The target was a DUF1364 domain-containing protein. Its site combined a helical face, carrying both charged and hydrophobic side chains, with neighbouring loops, and the binder was an antibody Fv. Nothing was tested in the lab: every structure and every change in binding was a model's prediction.

Target sequence: MVNLRKEARGRECQVRIYGVCNGNPETTVLAHYRMAGICGTGMKPDDLIGAWACSDCHAEIDRRTHNLDNKDARLYHLEGVIRTQAILLKEGKIKP

Starting Fv: VH: QVQLQESGPGLVKPSQTLSLTCSFSGFTSLGDYRDLGWIRQPSGKGLEWLAYINEFDRTLYNPSLKSRLTISKDTSKNQVSLKITSVTAADTAVYFCARDLRFGIDYWGQGTLVTVSS VL: DIQMTQSTSSLSASVGDRVTITCRASQRANKNIAWYQQKPGKAVKLLIYYASSLQSGVPSRFSGSGSGTDYTLTISSLQQEDFATYFCQQLSYSTITFGQGTKLEIK

Modelled complex:
């Protein structure tokens, strides 16, 4: 079983917000995407619905900084999730 | 190997629309798709960013030029296109296709000269 | 918008010299600074990103530094192939801006 939180370490940010992204893979974490029905109470599969995010993009999508409105921040986060899953699939670290 | 190749009209008359096309290749994985777009350089001058489009078709335009710019992508042809309306002599420049990692442009095309002249 | 200023438009140097090119932002940048090399007839080349990270394939004689408003590109021992124009670039939220360029010429 691949540890998806550990897998995020050293990875390139996939959220990539212009003017926010710092490009530093040392800061990358798995940023869970939350919505009703996916991020249920304490379920481990939530790690699949997450994006590799550098510290500055992570702060933005967590709404600790407000360079974007909420709608755009959530859209960048979703783009990051799709990119992250695509890489993991290609590398065989998750399987359909 | 990522490759970017510009194609343009060479000469455009004032008030017309300038159309540019960039053919891209070498994108072999889902992580290779980034922002694609356009930078220009008037003769003997600095670089000016114009527009980007990403793999989700989200666009970003230089605010000072936004009303005159349209960027589009045709994935079936591996092409990114830029239109600039109502051109003047100030639009004379070398136009570069570019891929941006969001912290640096790692691939640039060779550039294509467009001259706006009567 | 953050404006980028390269106060030196042209700089003369000899092979073997240590060269420093500076770039100043109009307000604090978050180290979202890149440096590019442009030569006639060749594609523009990314040298440095995130102010100090060396792009793959770029010789180690190139280095970047800086914080706040002041950023530098340094070439530790100038080679014949390094005569070119150098641009800094900053990314803000919704726009990308470049310095005016510094042309490095043979003395």

The helical face included target D72, E79, I82, R83 and I87, while the main loop included R16, Y18 and G23. Binder residues are marked heavy or light, and unmarked ones belong to the target. Numbering is sequential along each chain, with no antibody scheme. Each step was built on the best design so far, the current lead.

## Step 1: light Y93H

Light Y93 lay against N67 and hydrogen-bonded to it. Histidine here left predicted binding about level with the starting design, which remained the current lead. The new residue bonded to the backbones of Y18 and N67 and touched L68, apparently an even trade.

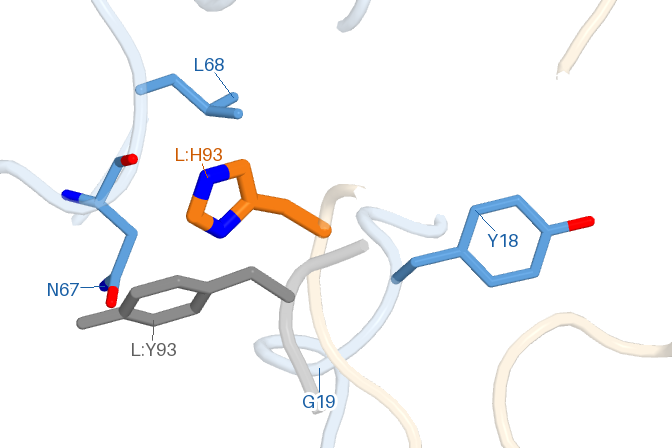
Light Y93H near target Y18, N67 and L68, with the old side chain gray, the new one orange and target residues blue. The close-ups each come from a single predicted structure, whose polar contacts are dashed; the text goes by what most predictions agree on, which may be fewer bonds.

## Step 2: heavy E55D

Heavy E55 formed a salt bridge with R83. Relative to the current lead, predicted binding improved, and the swap was kept. Aspartate retained the bridge and also packed against R83, while heavy W49 engaged Y18 and heavy R58 paired with D72. The same charge on a shorter arm may have seated the loop better.

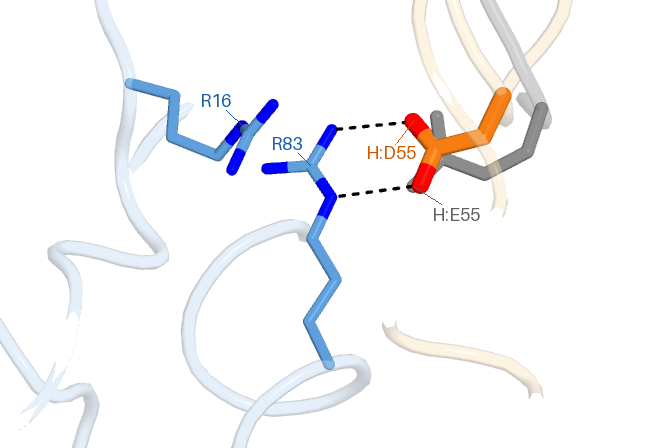
Heavy E55D with target R16 and R83.

## Step 3: light N30G

Light N30 had no lasting contact with the target. With glycine there, affinity was expected to stay about the same, and the current lead stood. Glycine made no lasting contact either, and a few losses elsewhere seemed to matter little.

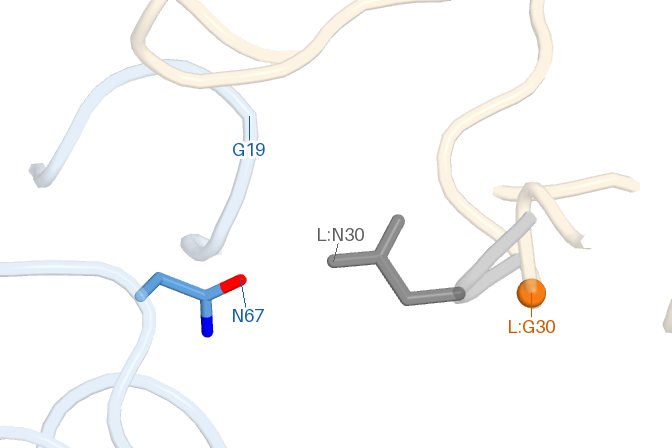
Light N30G with target G19 and N67.

## Step 4: heavy R102P and light Y93T

Heavy R102 lay along R16, I17 and Y18, its positive charge close to those of R16 and R83. Light Y93 now touched L68 and Y76 and bonded to D72. The pair raised predicted binding, and both swaps were carried forward.

Proline kept the packing on R16 and a backbone hydrogen bond with G19, while threonine touched L68 and bonded to the N67 backbone. Relief of charge repulsion was a plausible cause, though neither swap was tried alone.

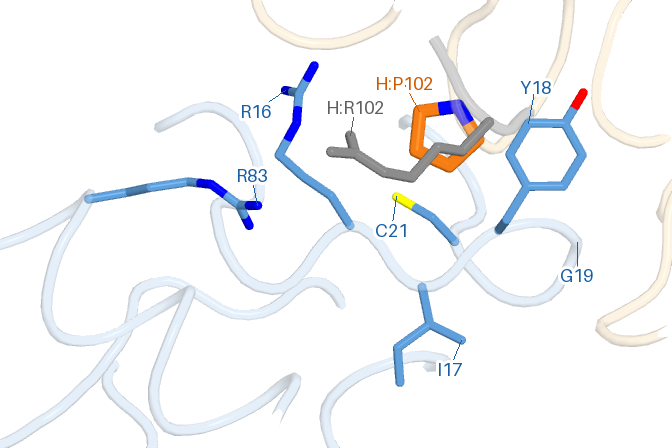
Heavy R102P with target R16, Y18, G19 and R83.

## Step 5: heavy D55M

Heavy D55 was salt-bridged to R83. Against the current lead, modelled binding deteriorated, so aspartate stayed. Methionine rested on R83 but could not pair with its charge, the likely cost. The bridge from heavy R58 to D72 also disappeared.

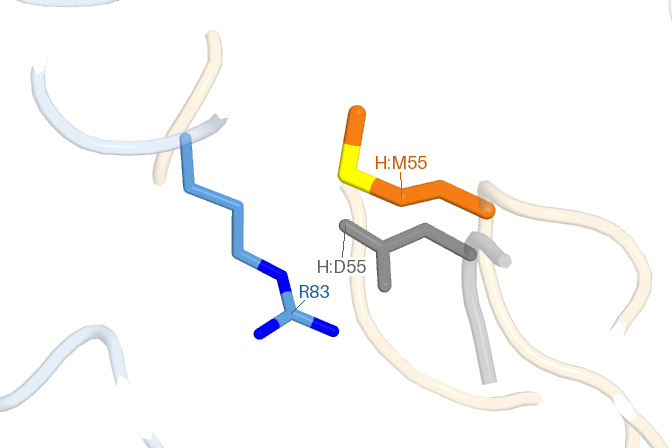
Heavy D55M with target R83.

## Step 6: heavy R58Y and heavy F103L

Heavy R58 bridged D72 and E79 and lay against L75 and Y76, while heavy F103 covered C21 and G23. With these swaps, affinity was expected to fall sharply, and neither was kept.

Tyrosine preserved the packing and hydrogen-bonded to D72, but both salt bridges were gone, and leucine shifted to N22. Removing a positive charge between two acids probably hurt, although the leucine may have contributed.

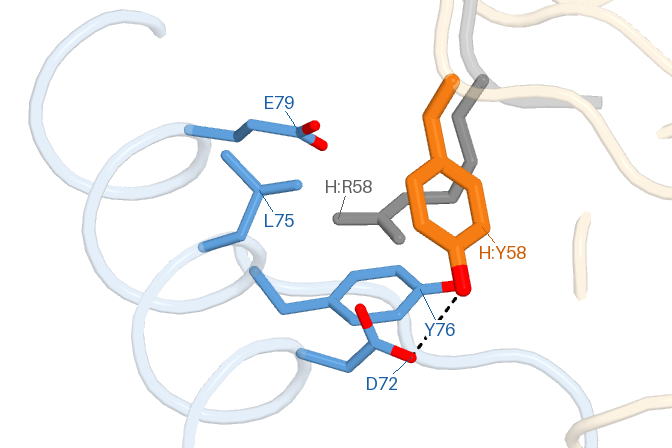
Heavy R58Y with target D72, L75, Y76 and E79.

## Step 7: heavy L30V and heavy R34K

Heavy L30 touched I87. Heavy R34 bonded to Q14 but pressed against the like-charged R16 and R83. Together the swaps lifted predicted binding, and this design became the current lead.

Valine nestled against A86, I87 and K90, lysine made no steady contact, and the heavy G31 backbone bonded to R16. Better packing, less repulsion or both could have explained the gain.

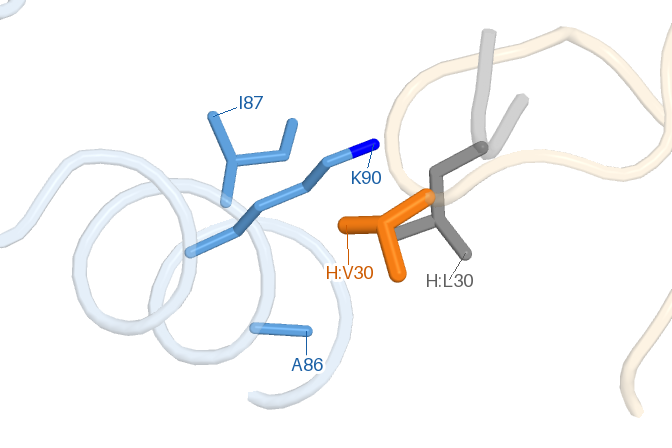
Heavy L30V with target A86, I87 and K90.

## Step 8: heavy F56Y and heavy L101F

Heavy F56 sat on E79, I82 and R83, whereas heavy L101 only grazed Y18. Compared with the current lead, computed binding deteriorated greatly, and the pair was dropped.

Tyrosine held only E79, and the new phenylalanine still just brushed Y18. A hydroxyl may have been unwelcome near the hydrophobic I82, though added bulk at heavy 101 could also have mattered.

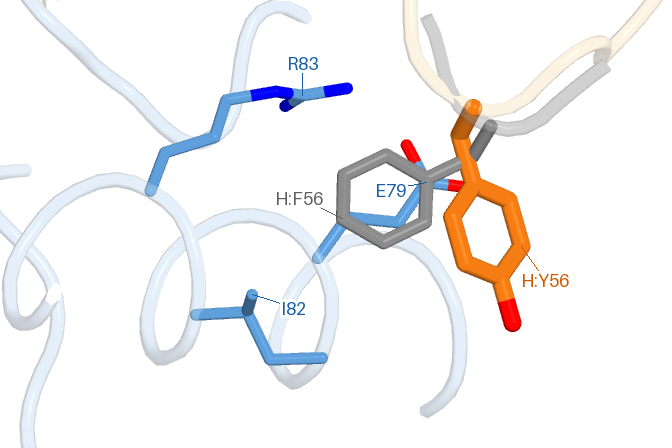
Heavy F56Y with target E79, I82 and R83.

## Step 9: heavy D55I and heavy F56L

These neighbours both engaged R83, heavy D55 by charge and heavy F56 with a ring that also spanned E79 and I82. With both replaced, affinity was predicted to drop steeply, so the current lead stood.

Isoleucine scarcely reached R83, and leucine touched only E79. The likely cost was losing the salt bridge and the broad ring contact together.

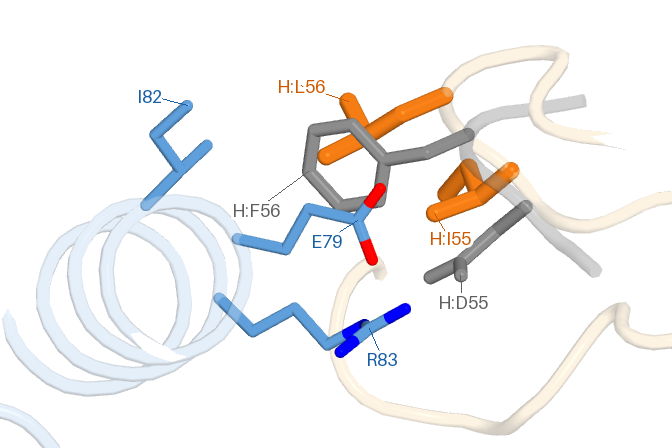
Heavy D55I and heavy F56L with target E79, I82 and R83.

## Step 10: heavy F103E and light T93I

Heavy F103 lay over C21 and G23, and light T93 touched L68 and bonded to the N67 backbone. These swaps lowered predicted binding and were set aside.

Glutamate kept only G23, while isoleucine packed against N67 and L68 without the hydrogen bond. Either the missing ring or the missing hydroxyl could have been responsible.

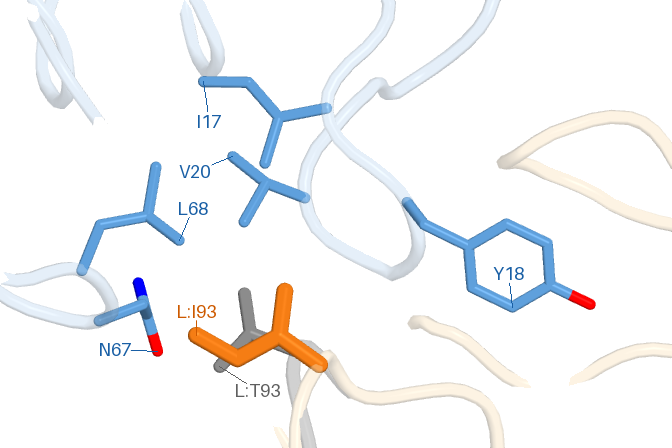
Light T93I with target Y18, N67 and L68.

## Step 11: heavy G31T and heavy F103E

The heavy G31 backbone bonded to R16, and heavy F103 covered C21 and G23. Relative to the current lead, modelled binding worsened, and neither swap was retained.

Threonine only skimmed E12 and I87, and glutamate hardly met C21 or G23. A second decline involving this glutamate suggested that the patch preferred a ring, though the swap was never isolated.

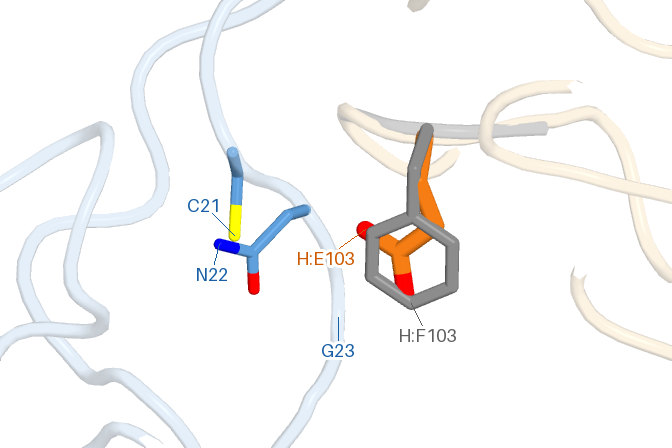
Heavy F103E with target C21, N22 and G23.

## Step 12: heavy Y33Q and light Y50S

Heavy Y33 leaned on R16 and bonded to E12, while light Y50 leaned on N22 and bonded to D56. With both tyrosines replaced, affinity was expected to decrease, and the pair was discarded.

Glutamine still touched R16, and serine touched N22 and bonded to its backbone, but the bonds to both acids were lost. Smaller side chains may have covered the surface less well.

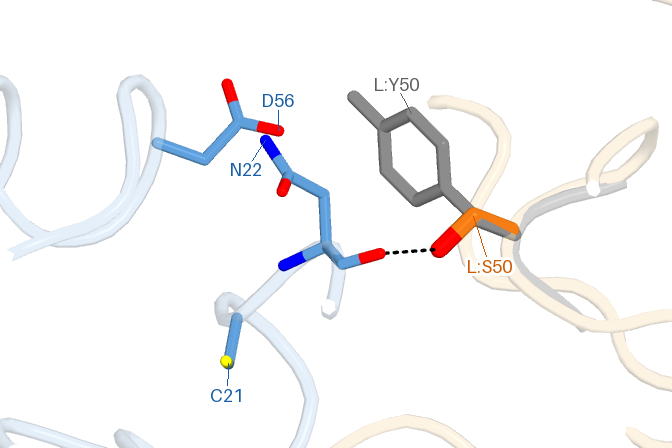
Light Y50S with target C21, N22 and D56.

## Step 13: light Y50L

Here light Y50, the partner of N22 and D56, changed alone. Leucine left predicted binding roughly flat, and the current lead stayed. It packed against N22 without bonding to D56, and the bond from heavy Y33 to E12 also lapsed. Neither hydrogen bond therefore seemed essential.

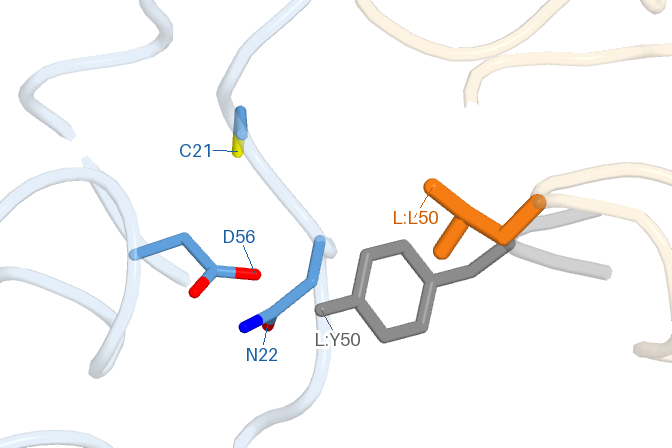
Light Y50L with target C21, N22 and D56.

## Step 14: heavy D32W and heavy L60M

Heavy D32 grazed R16, and heavy L60 rested on Y18. Against the current lead, computed binding declined, so both swaps were dropped. Tryptophan found no steady partner, methionine still touched Y18, and heavy V30 lost K90. These contacts did not clearly explain the result.

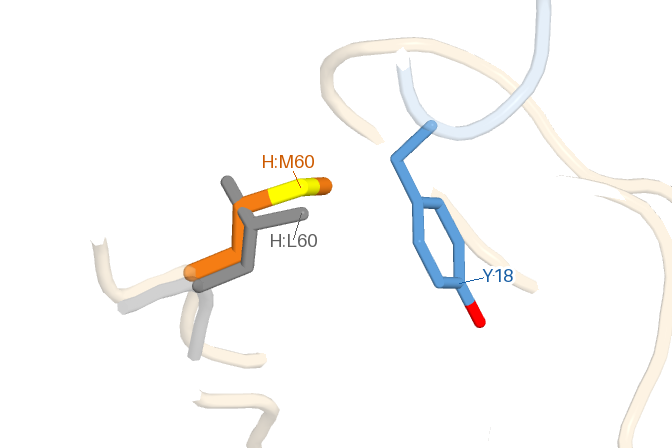
Heavy L60M with target Y18.

## Step 15: heavy G31S

Heavy G31 held R16 through a backbone hydrogen bond. With serine there, affinity was expected to hold roughly steady, and glycine was retained. Serine gave up that bond and touched I87 instead, which may have compensated.

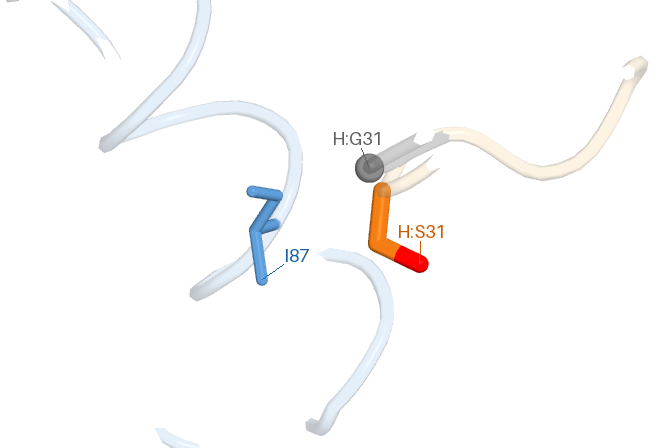
Heavy G31S with target I87.

## Step 16: heavy D32S and light N32R

Heavy D32 brushed R16, and light N32 sat against G19. Relative to the current lead, predicted binding was essentially unchanged, and the swaps were not adopted.

Serine remained marginal, while arginine bonded to the G19 and V20 backbones and formed a salt bridge with D56. The cost of stripping water from those groups perhaps cancelled the benefit.

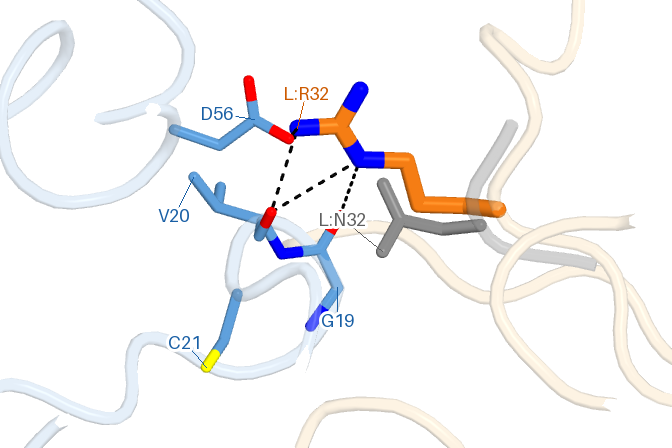
Light N32R with target G19, V20, C21 and D56.

## The design and its lessons

The best design overall came from step 7, and its predicted binding was far better than the start's. It carried heavy L30V, heavy R34K, heavy E55D, heavy R102P and light Y93T.

Final Fv: VH: QVQLQESGPGLVKPSQTLSLTCSFSGFTSVGDYKDLGWIRQPSGKGLEWLAYINDFDRTLYNPSLKSRLTISKDTSKNQVSLKITSVTAADTAVYFCARDLPFGIDYWGQGTLVTVSS VL: DIQMTQSTSSLSASVGDRVTITCRASQRANKNIAWYQQKPGKAVKLLIYYASSLQSGVPSRFSGSGSGTDYTLTISSLQQEDFATYFCQQLSTSTITFGQGTKLEIK

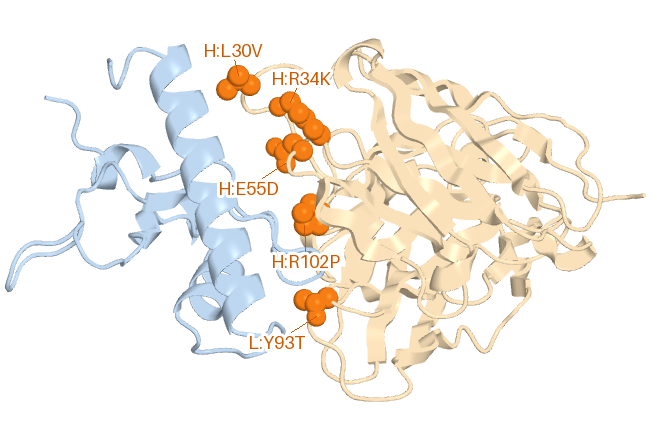
The whole final complex, with the target pale blue, the binder pale orange and side chains that differ from the start as orange spheres.

On the helical face, the predictions favored a short acid at heavy 55 for R83, phenylalanine at heavy 56 over I82, and arginine at heavy 58 between D72 and E79. Valine at heavy 30 suited the patch around I87.

Along the loops, they favored proline at heavy 102, tyrosine at heavy 33 against R16, phenylalanine at heavy 103 over C21 and G23, and threonine at light 93 near N67. Target Y18 sat among heavy Y52, heavy L60, light L91 and light I96, with a hydrogen bond to heavy D100. Many of these preferences rested on paired swaps, and only heavy 55 showed both a gain and a loss in isolation.

The predictions argued against crowding R16 and R83 with positive charge, neutralizing heavy 55 or heavy 58, and replacing the phenylalanines at heavy 56 or heavy 103. Above all, they favored matched charges and close packing where the second heavy-chain CDR met the helix.